Researcher: A tryptophan sits in the helical part of this site, next to a leucine and just beyond a strand. The target is a DUF2442 domain-containing protein from Chloroflexota, possibly just one domain of it, and the binder is a 64-residue minibinder.

Target: MNTATELELINLKLAQAEITNAGITEDELTVHLADGRTISVPILWFPRLAYATPAERENFEIERRGIHWPDLDEDVSIRTLLLGRGLGESRESLEQWLQRRQQVKLATAPRRPNNGDDRREQRVVTR

Starting binder: MRYLSDFTPAERAEYEEIKAVLRRLAERYNATHPDEPARYVILEQLDKVLEWLEDFFARRRAAQ

Modeller: Every structure and outcome here is a computed prediction, with no experimental check. Each round is compared with the template, the best design so far. Substituted residues are always the binder's, and the partners named for them are the target's.

Researcher: His33, in a loop, grazes the target's Arg112, and Glu51, on helix 2, forms a salt bridge with Arg91. Is binding impaired by H33F+E51D?

Modeller: Yes, it is predicted to be impaired, and the binder has no reliable placement. The shorter aspartate may not reach Arg91, but either substitution could be responsible.

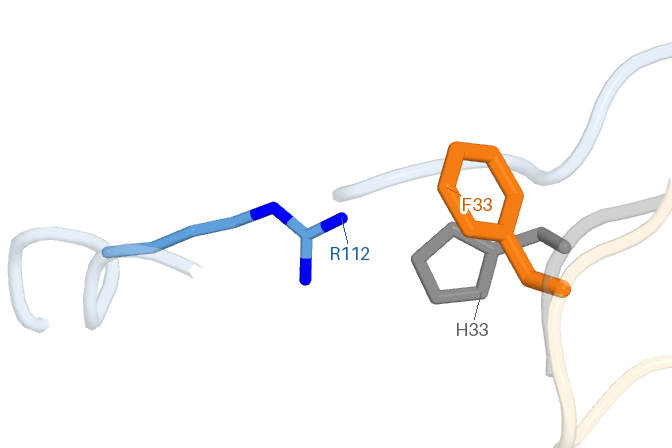
H33F by the target's Arg112, overlaid on the template's pose, with the old side chain gray, the new one orange and the target blue. Each close-up shows one of several predicted models, with close polar atoms joined by dashes; the text follows the consensus of the predictions, so the two can differ.

Researcher: Arg24, on helix 1, has no lasting partner, while Leu50, on helix 2, lies against Arg91 and Leu94. Which direction does binding move with R24M+L50Y?

Modeller: Downward, in the prediction. Met24 also lacks a partner. Tyr50 meets the target's Pro47, Leu87 and Leu94 and hydrogen-bonds to the Glu89 backbone, but the binder's Glu51 and Glu54 lose their polar links to Arg91. The larger ring may displace helix 2.

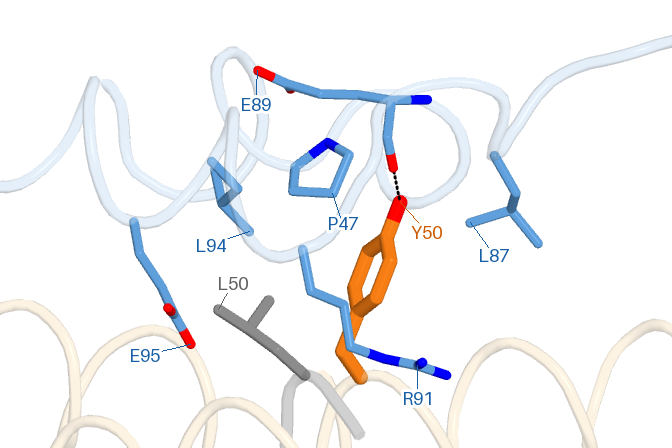
L50Y with the target's Pro47, Leu87, Glu89, Arg91 and Leu94.

Researcher: Tyr29, on helix 1, rests on the target's Tyr51 and hydrogen-bonds to Gln102, and Glu51 pairs with Arg91. Is Y29L+E51M neutral for binding?

Modeller: No, it is predicted to be detrimental, with no trustworthy docking. Leucine lacks the hydroxyl and methionine the charge, so the loss of either polar link could matter.

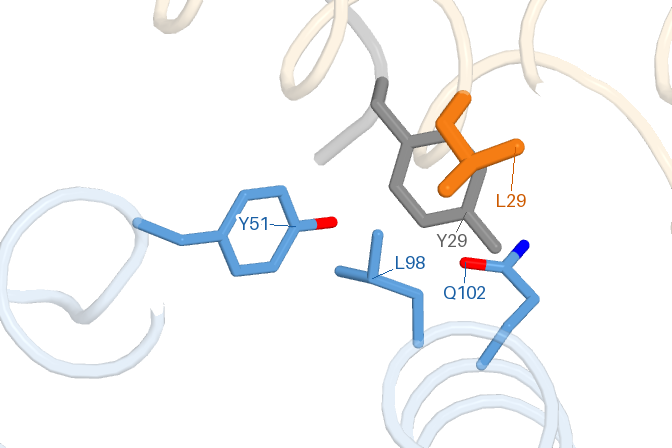
Y29L with the target's Tyr51, Leu98 and Gln102.

Researcher: Arg28, on helix 1, makes no steady contact, and Pro34, in the loop, touches Gln102 and Leu106. Does binding go down after R28K+P34G?

Modeller: Yes, predicted binding goes down and the placement becomes uncertain. Glycine may loosen a loop that proline stiffens, though it is not tested alone.

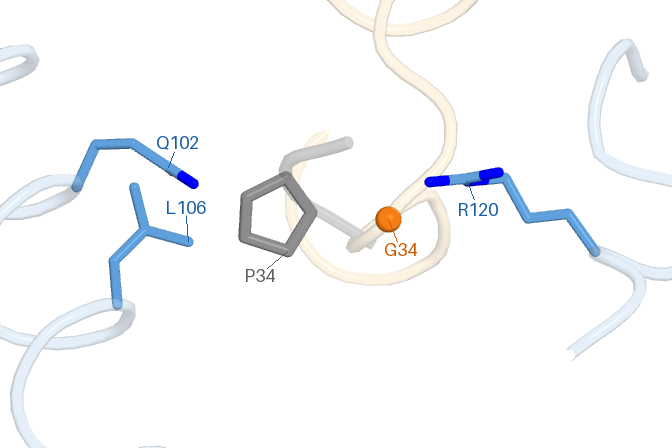
P34G overlaid on the template's pose, near the target's Gln102 and Leu106.

Researcher: Near the N-terminus, Tyr3 makes a backbone hydrogen bond with Ser40 and covers Val41, Pro42, Trp45 and Gly84. Leu4 touches Glu28 and Pro42. Would Y3F+L4A be a step backward?

Modeller: Yes, modelled binding worsens, and no dependable pose emerges. Losing the hydroxyl and most of the leucine may weaken this segment's hold beside the target's strand.

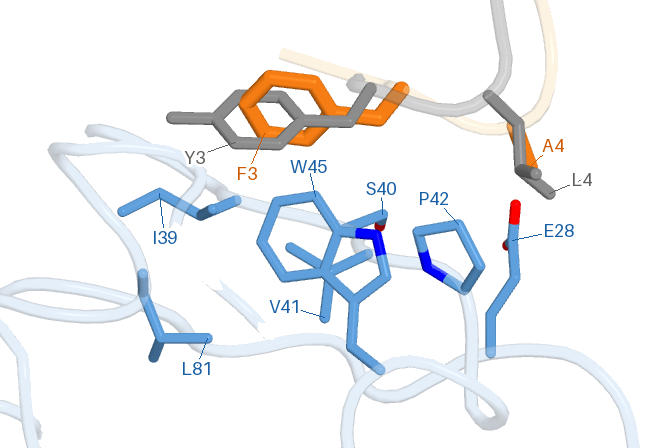
Y3F+L4A with the target's Glu28, Ser40, Val41, Pro42 and Trp45.

Researcher: Leu53, on helix 2, sits against Leu44 and Leu87. How does L53T alter recognition of the target?

Modeller: Predicted recognition improves, so this becomes the template. Thr53 keeps only Leu44. Some hydrogen bonds elsewhere disappear, but the binder's Arg12 gains a salt bridge to the target's Asp27, Leu22 reaches Ala50, and Leu50 reaches Pro47. A smaller side chain may let the helices settle differently.

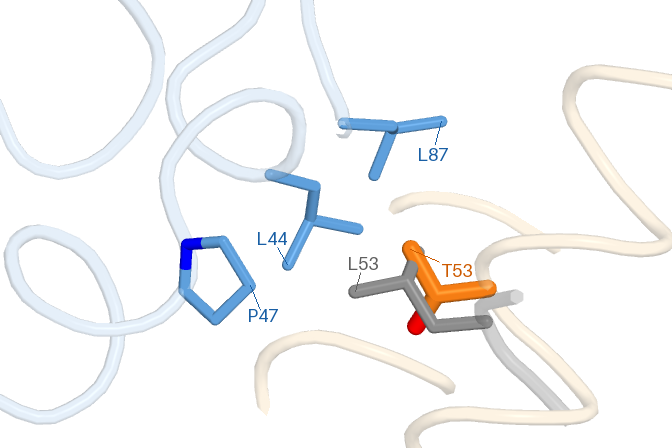
L53T with the target's Leu44, Pro47 and Leu87.

Researcher: On helix 1, Lys19 pairs with the target's Asp27, hydrogen-bonds to the Glu26 backbone and touches Leu44. Glu27 grazes Val125, and Arg28 is free. Is binding impaired by K19M+E27Q+R28E?

Modeller: Yes, severely, according to the prediction. Met19 lies against Ile43, Leu44 and Ala50, but cannot replace lysine's polar bonds to the acidic loop. The other two have no steady partners. Losing lysine is the likeliest cause, though it is not isolated.

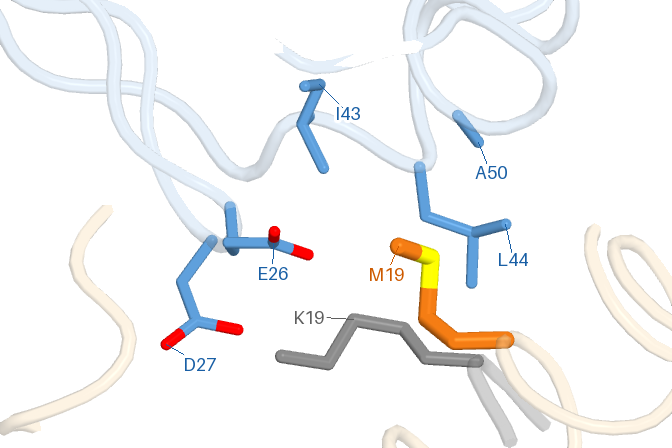
K19M with the target's Glu26, Asp27, Ile43, Leu44 and Ala50.

Researcher: Glu54, on helix 2, now forms a salt bridge with Arg91. Which direction does binding move with E54D?

Modeller: Predicted binding stays about flat, and the template stands. Asp54 pairs with Arg85 instead, so one salt bridge apparently makes up for the other.

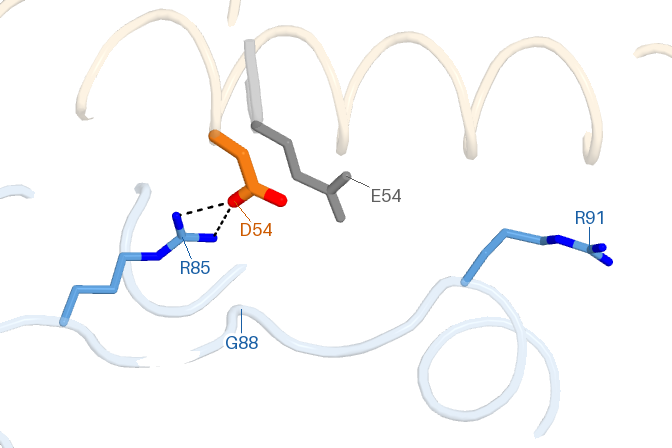
E54D with the target's Arg85 and Arg91.

Researcher: On helix 1, Arg23 now lies near the like-charged Arg57 of the target, and Asn30 only brushes Tyr51, Arg101 and Gln102. Is R23V+N30E neutral?

Modeller: No, it is predicted to be highly beneficial, and both substitutions enter the template. The pose shifts. Val23 rests on Tyr51, while Glu30 hydrogen-bonds to Tyr51, makes a backbone hydrogen bond with Gln102, and forms salt bridges with Arg101 and Lys105. Removing a repulsion and giving two basic residues an acid could both contribute.

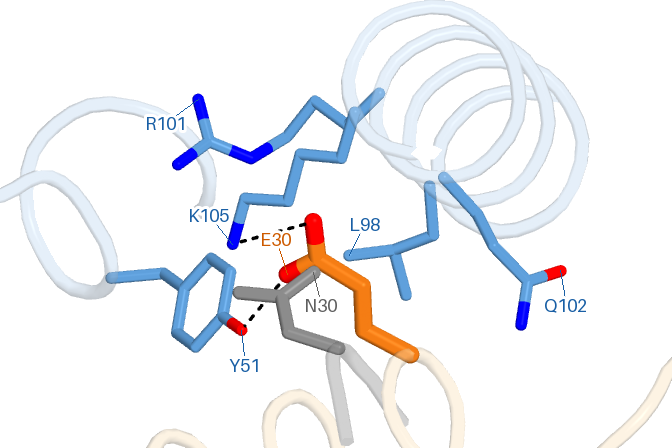
N30E with the target's Tyr51, Arg101, Gln102 and Lys105.

Researcher: Tyr15, on helix 1, lies on Pro42 and Leu44 and hydrogen-bonds to the target's backbone at Asp27 and Ile43. Pro34 touches Gln102. Does binding fall after Y15L+P34G?

Modeller: Yes, it falls steeply in the prediction, leaving no credible pose. Leucine offers neither ring nor hydroxyl, but P34G also featured in an earlier loss, so the cause is ambiguous.

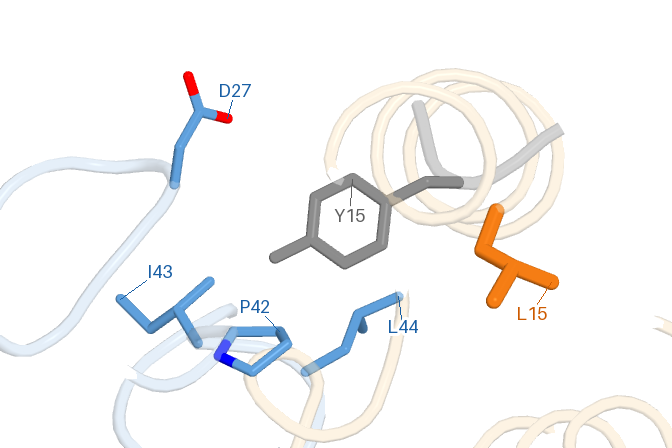
Y15L overlaid on the template's pose, with the target's Asp27, Pro42, Ile43 and Leu44.

Researcher: Phe57, on helix 2, covers Pro42, Leu44 and Trp45. Would F57V be a step backward?

Modeller: Yes, computed binding worsens greatly. Val57 reaches only Trp45, and the binder's Tyr3 loses its contact with that tryptophan. As a lone substitution, this suggests the hydrophobic patch needs a broad side chain.

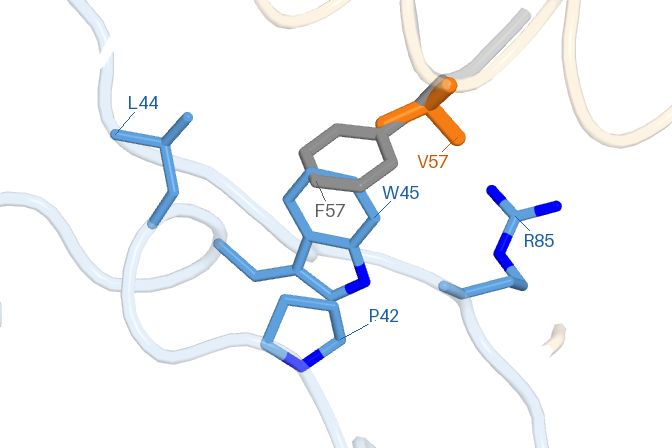
F57V with the target's Pro42, Leu44 and Trp45.

Researcher: On helix 1, Ile18 touches Leu44 and Leu22 touches Pro47, while Phe57 covers that same patch. How does I18V+L22F+F57V alter recognition?

Modeller: Predicted recognition worsens, though less than with F57V alone. Val18 hardly reaches Leu44, and Val57 again meets only Trp45. Phe22 spreads over Leu44, Pro47, Ala50 and Tyr51, which may partly compensate.

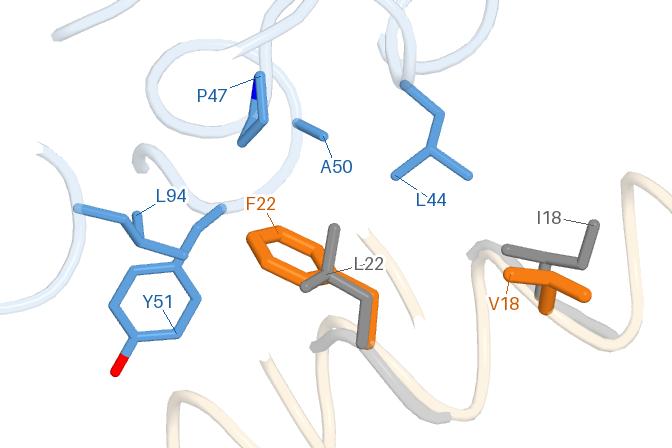
L22F and I18V with the target's Leu44, Pro47, Ala50 and Tyr51.

Researcher: Tyr15 has its ring contacts and hydrogen bonds, Glu36 in the loop has no partner, and Glu54 pairs with Arg85 in this template. Is binding impaired by Y15V+E36K+E54K?

Modeller: Yes, the predicted damage is large, and the docking is unreliable. Valine cannot reproduce tyrosine's bonds, and Lys54 would put a positive charge near Arg85. Either or both may explain it.

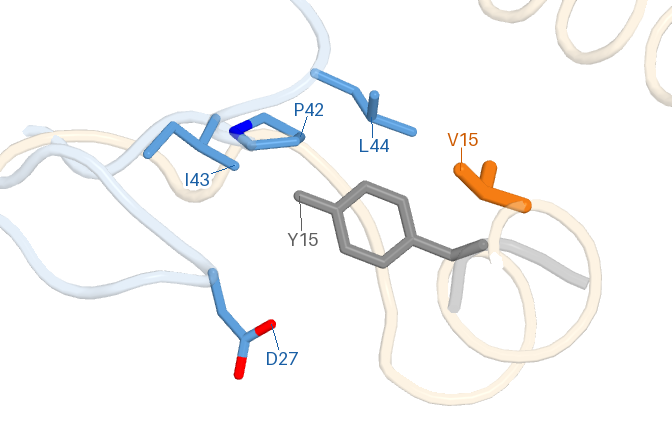
Y15V overlaid on the template's pose, with the target's Asp27, Pro42, Ile43 and Leu44.

Researcher: Ala26, on helix 1, touches Tyr51 and Leu98, and Thr32, in the loop, has a backbone hydrogen bond with Gln102. Which direction does binding move with A26L+T32S?

Modeller: Essentially nowhere, as modelled, so neither is kept. Leu26 adds Leu94 and Ser32 retains the hydrogen bond, but the binder's N-terminus loses contacts with Ser40, Val41 and Pro42. The gains and losses may cancel.

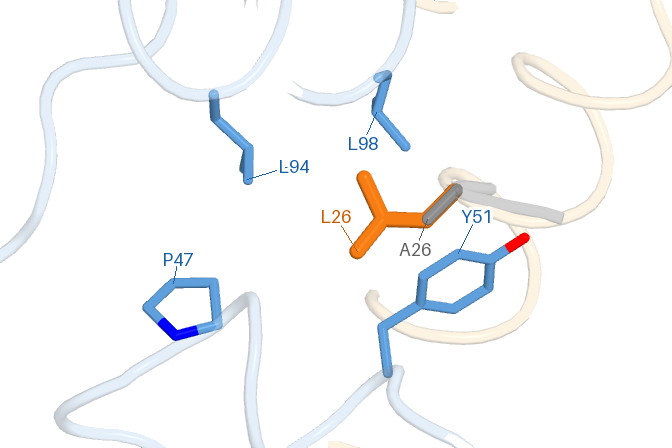
A26L with the target's Tyr51, Leu94 and Leu98.

Researcher: With Glu54 paired to Arg85, is E54D neutral in this template?

Modeller: Yes, about neutral in the prediction, and it is not carried forward. Asp54 keeps that salt bridge, suggesting that either length of acid serves.

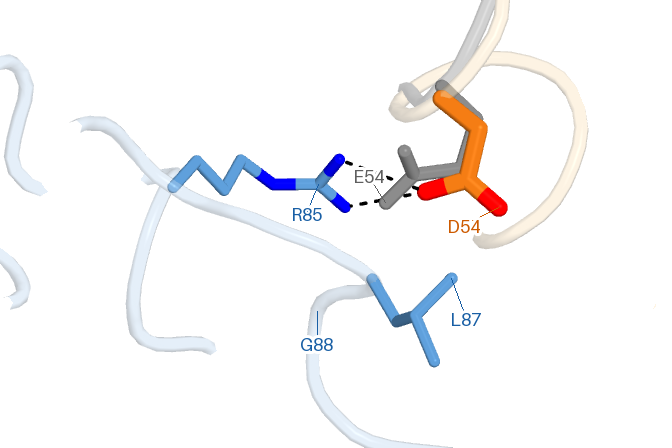
E54D with the target's Arg85, Leu87 and Gly88.

Researcher: Arg2 forms a salt bridge with Glu28, Glu27 grazes the target's Tyr51, and Glu36 is free. Does binding go down after R2G+E27D+E36S?

Modeller: No, predicted binding goes up, and all three join the template. The binder's Asp27 rests against Tyr51 and hydrogen-bonds to it. Gly2 gives up the salt bridge, Ser36 has no partner, and the binder's Tyr3 gains a backbone hydrogen bond with Glu28. The shorter acid may suit Tyr51, but no substitution can be credited alone.

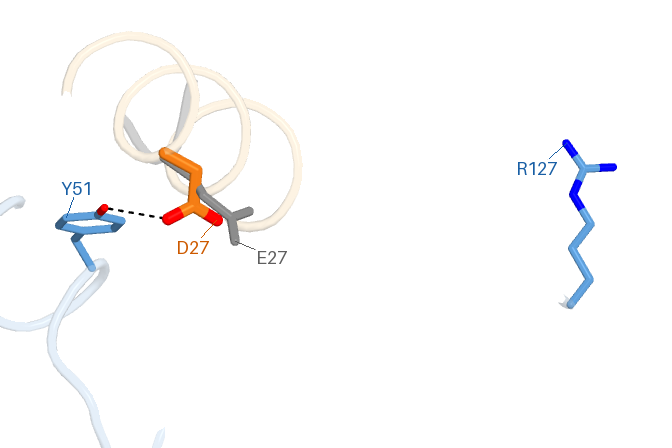
E27D with the target's Tyr51 and Arg127.

Researcher: Which design comes out best overall?

Modeller: The one carrying R2G+R23V+E27D+N30E+E36S+L53T. It is predicted to bind far better than the start, with a confidently modelled interface.

Final binder: MGYLSDFTPAERAEYEEIKAVLVRLADRYEATHPDSPARYVILEQLDKVLEWTEDFFARRRAAQ

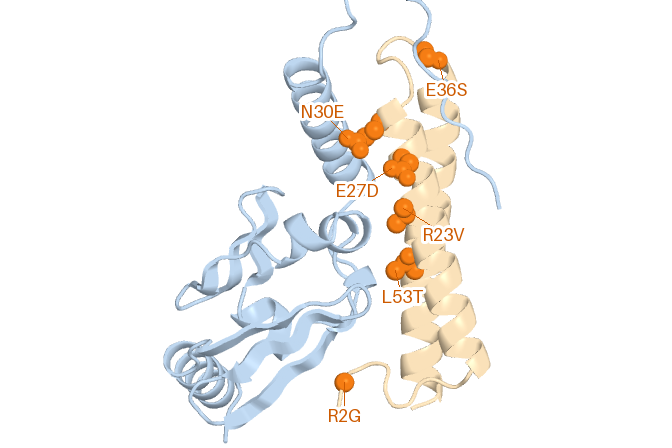
The final complex, with the target pale blue, the binder pale orange and side chains that differ from the start as orange spheres.

Researcher: What does this target want from a binder?

Modeller: The predictions favor broad hydrophobic cover for the target's Pro42, Leu44 and Trp45. The clearest case is the binder's Phe57, supported by Tyr3, Tyr15 and Ile18, with a small threonine beside it at 53. Tyr15 also hydrogen-bonds to the target's backbone, while Tyr3 and Leu4 use their own backbones to hold its strand residues.

They also favor complementary charges: the binder's Arg12 and Lys19 toward the target's Asp27, Glu30 toward Arg101 and Lys105, and Asp47 toward Arg91. Either acid works at binder position 54. The target's Tyr51 is well served by nonpolar residues at binder positions 23 and 26 and hydrogen-bonding acids at 27 and 30.

Above all, they argue against shrinking the binder's Phe57. With less certainty, because the substitutions come in groups, they disfavor replacing its Tyr15 or Glu51, neutralising Lys19, trimming Tyr3 and Leu4, enlarging Leu50, putting glycine at 34, or facing the target's arginines with positive charge.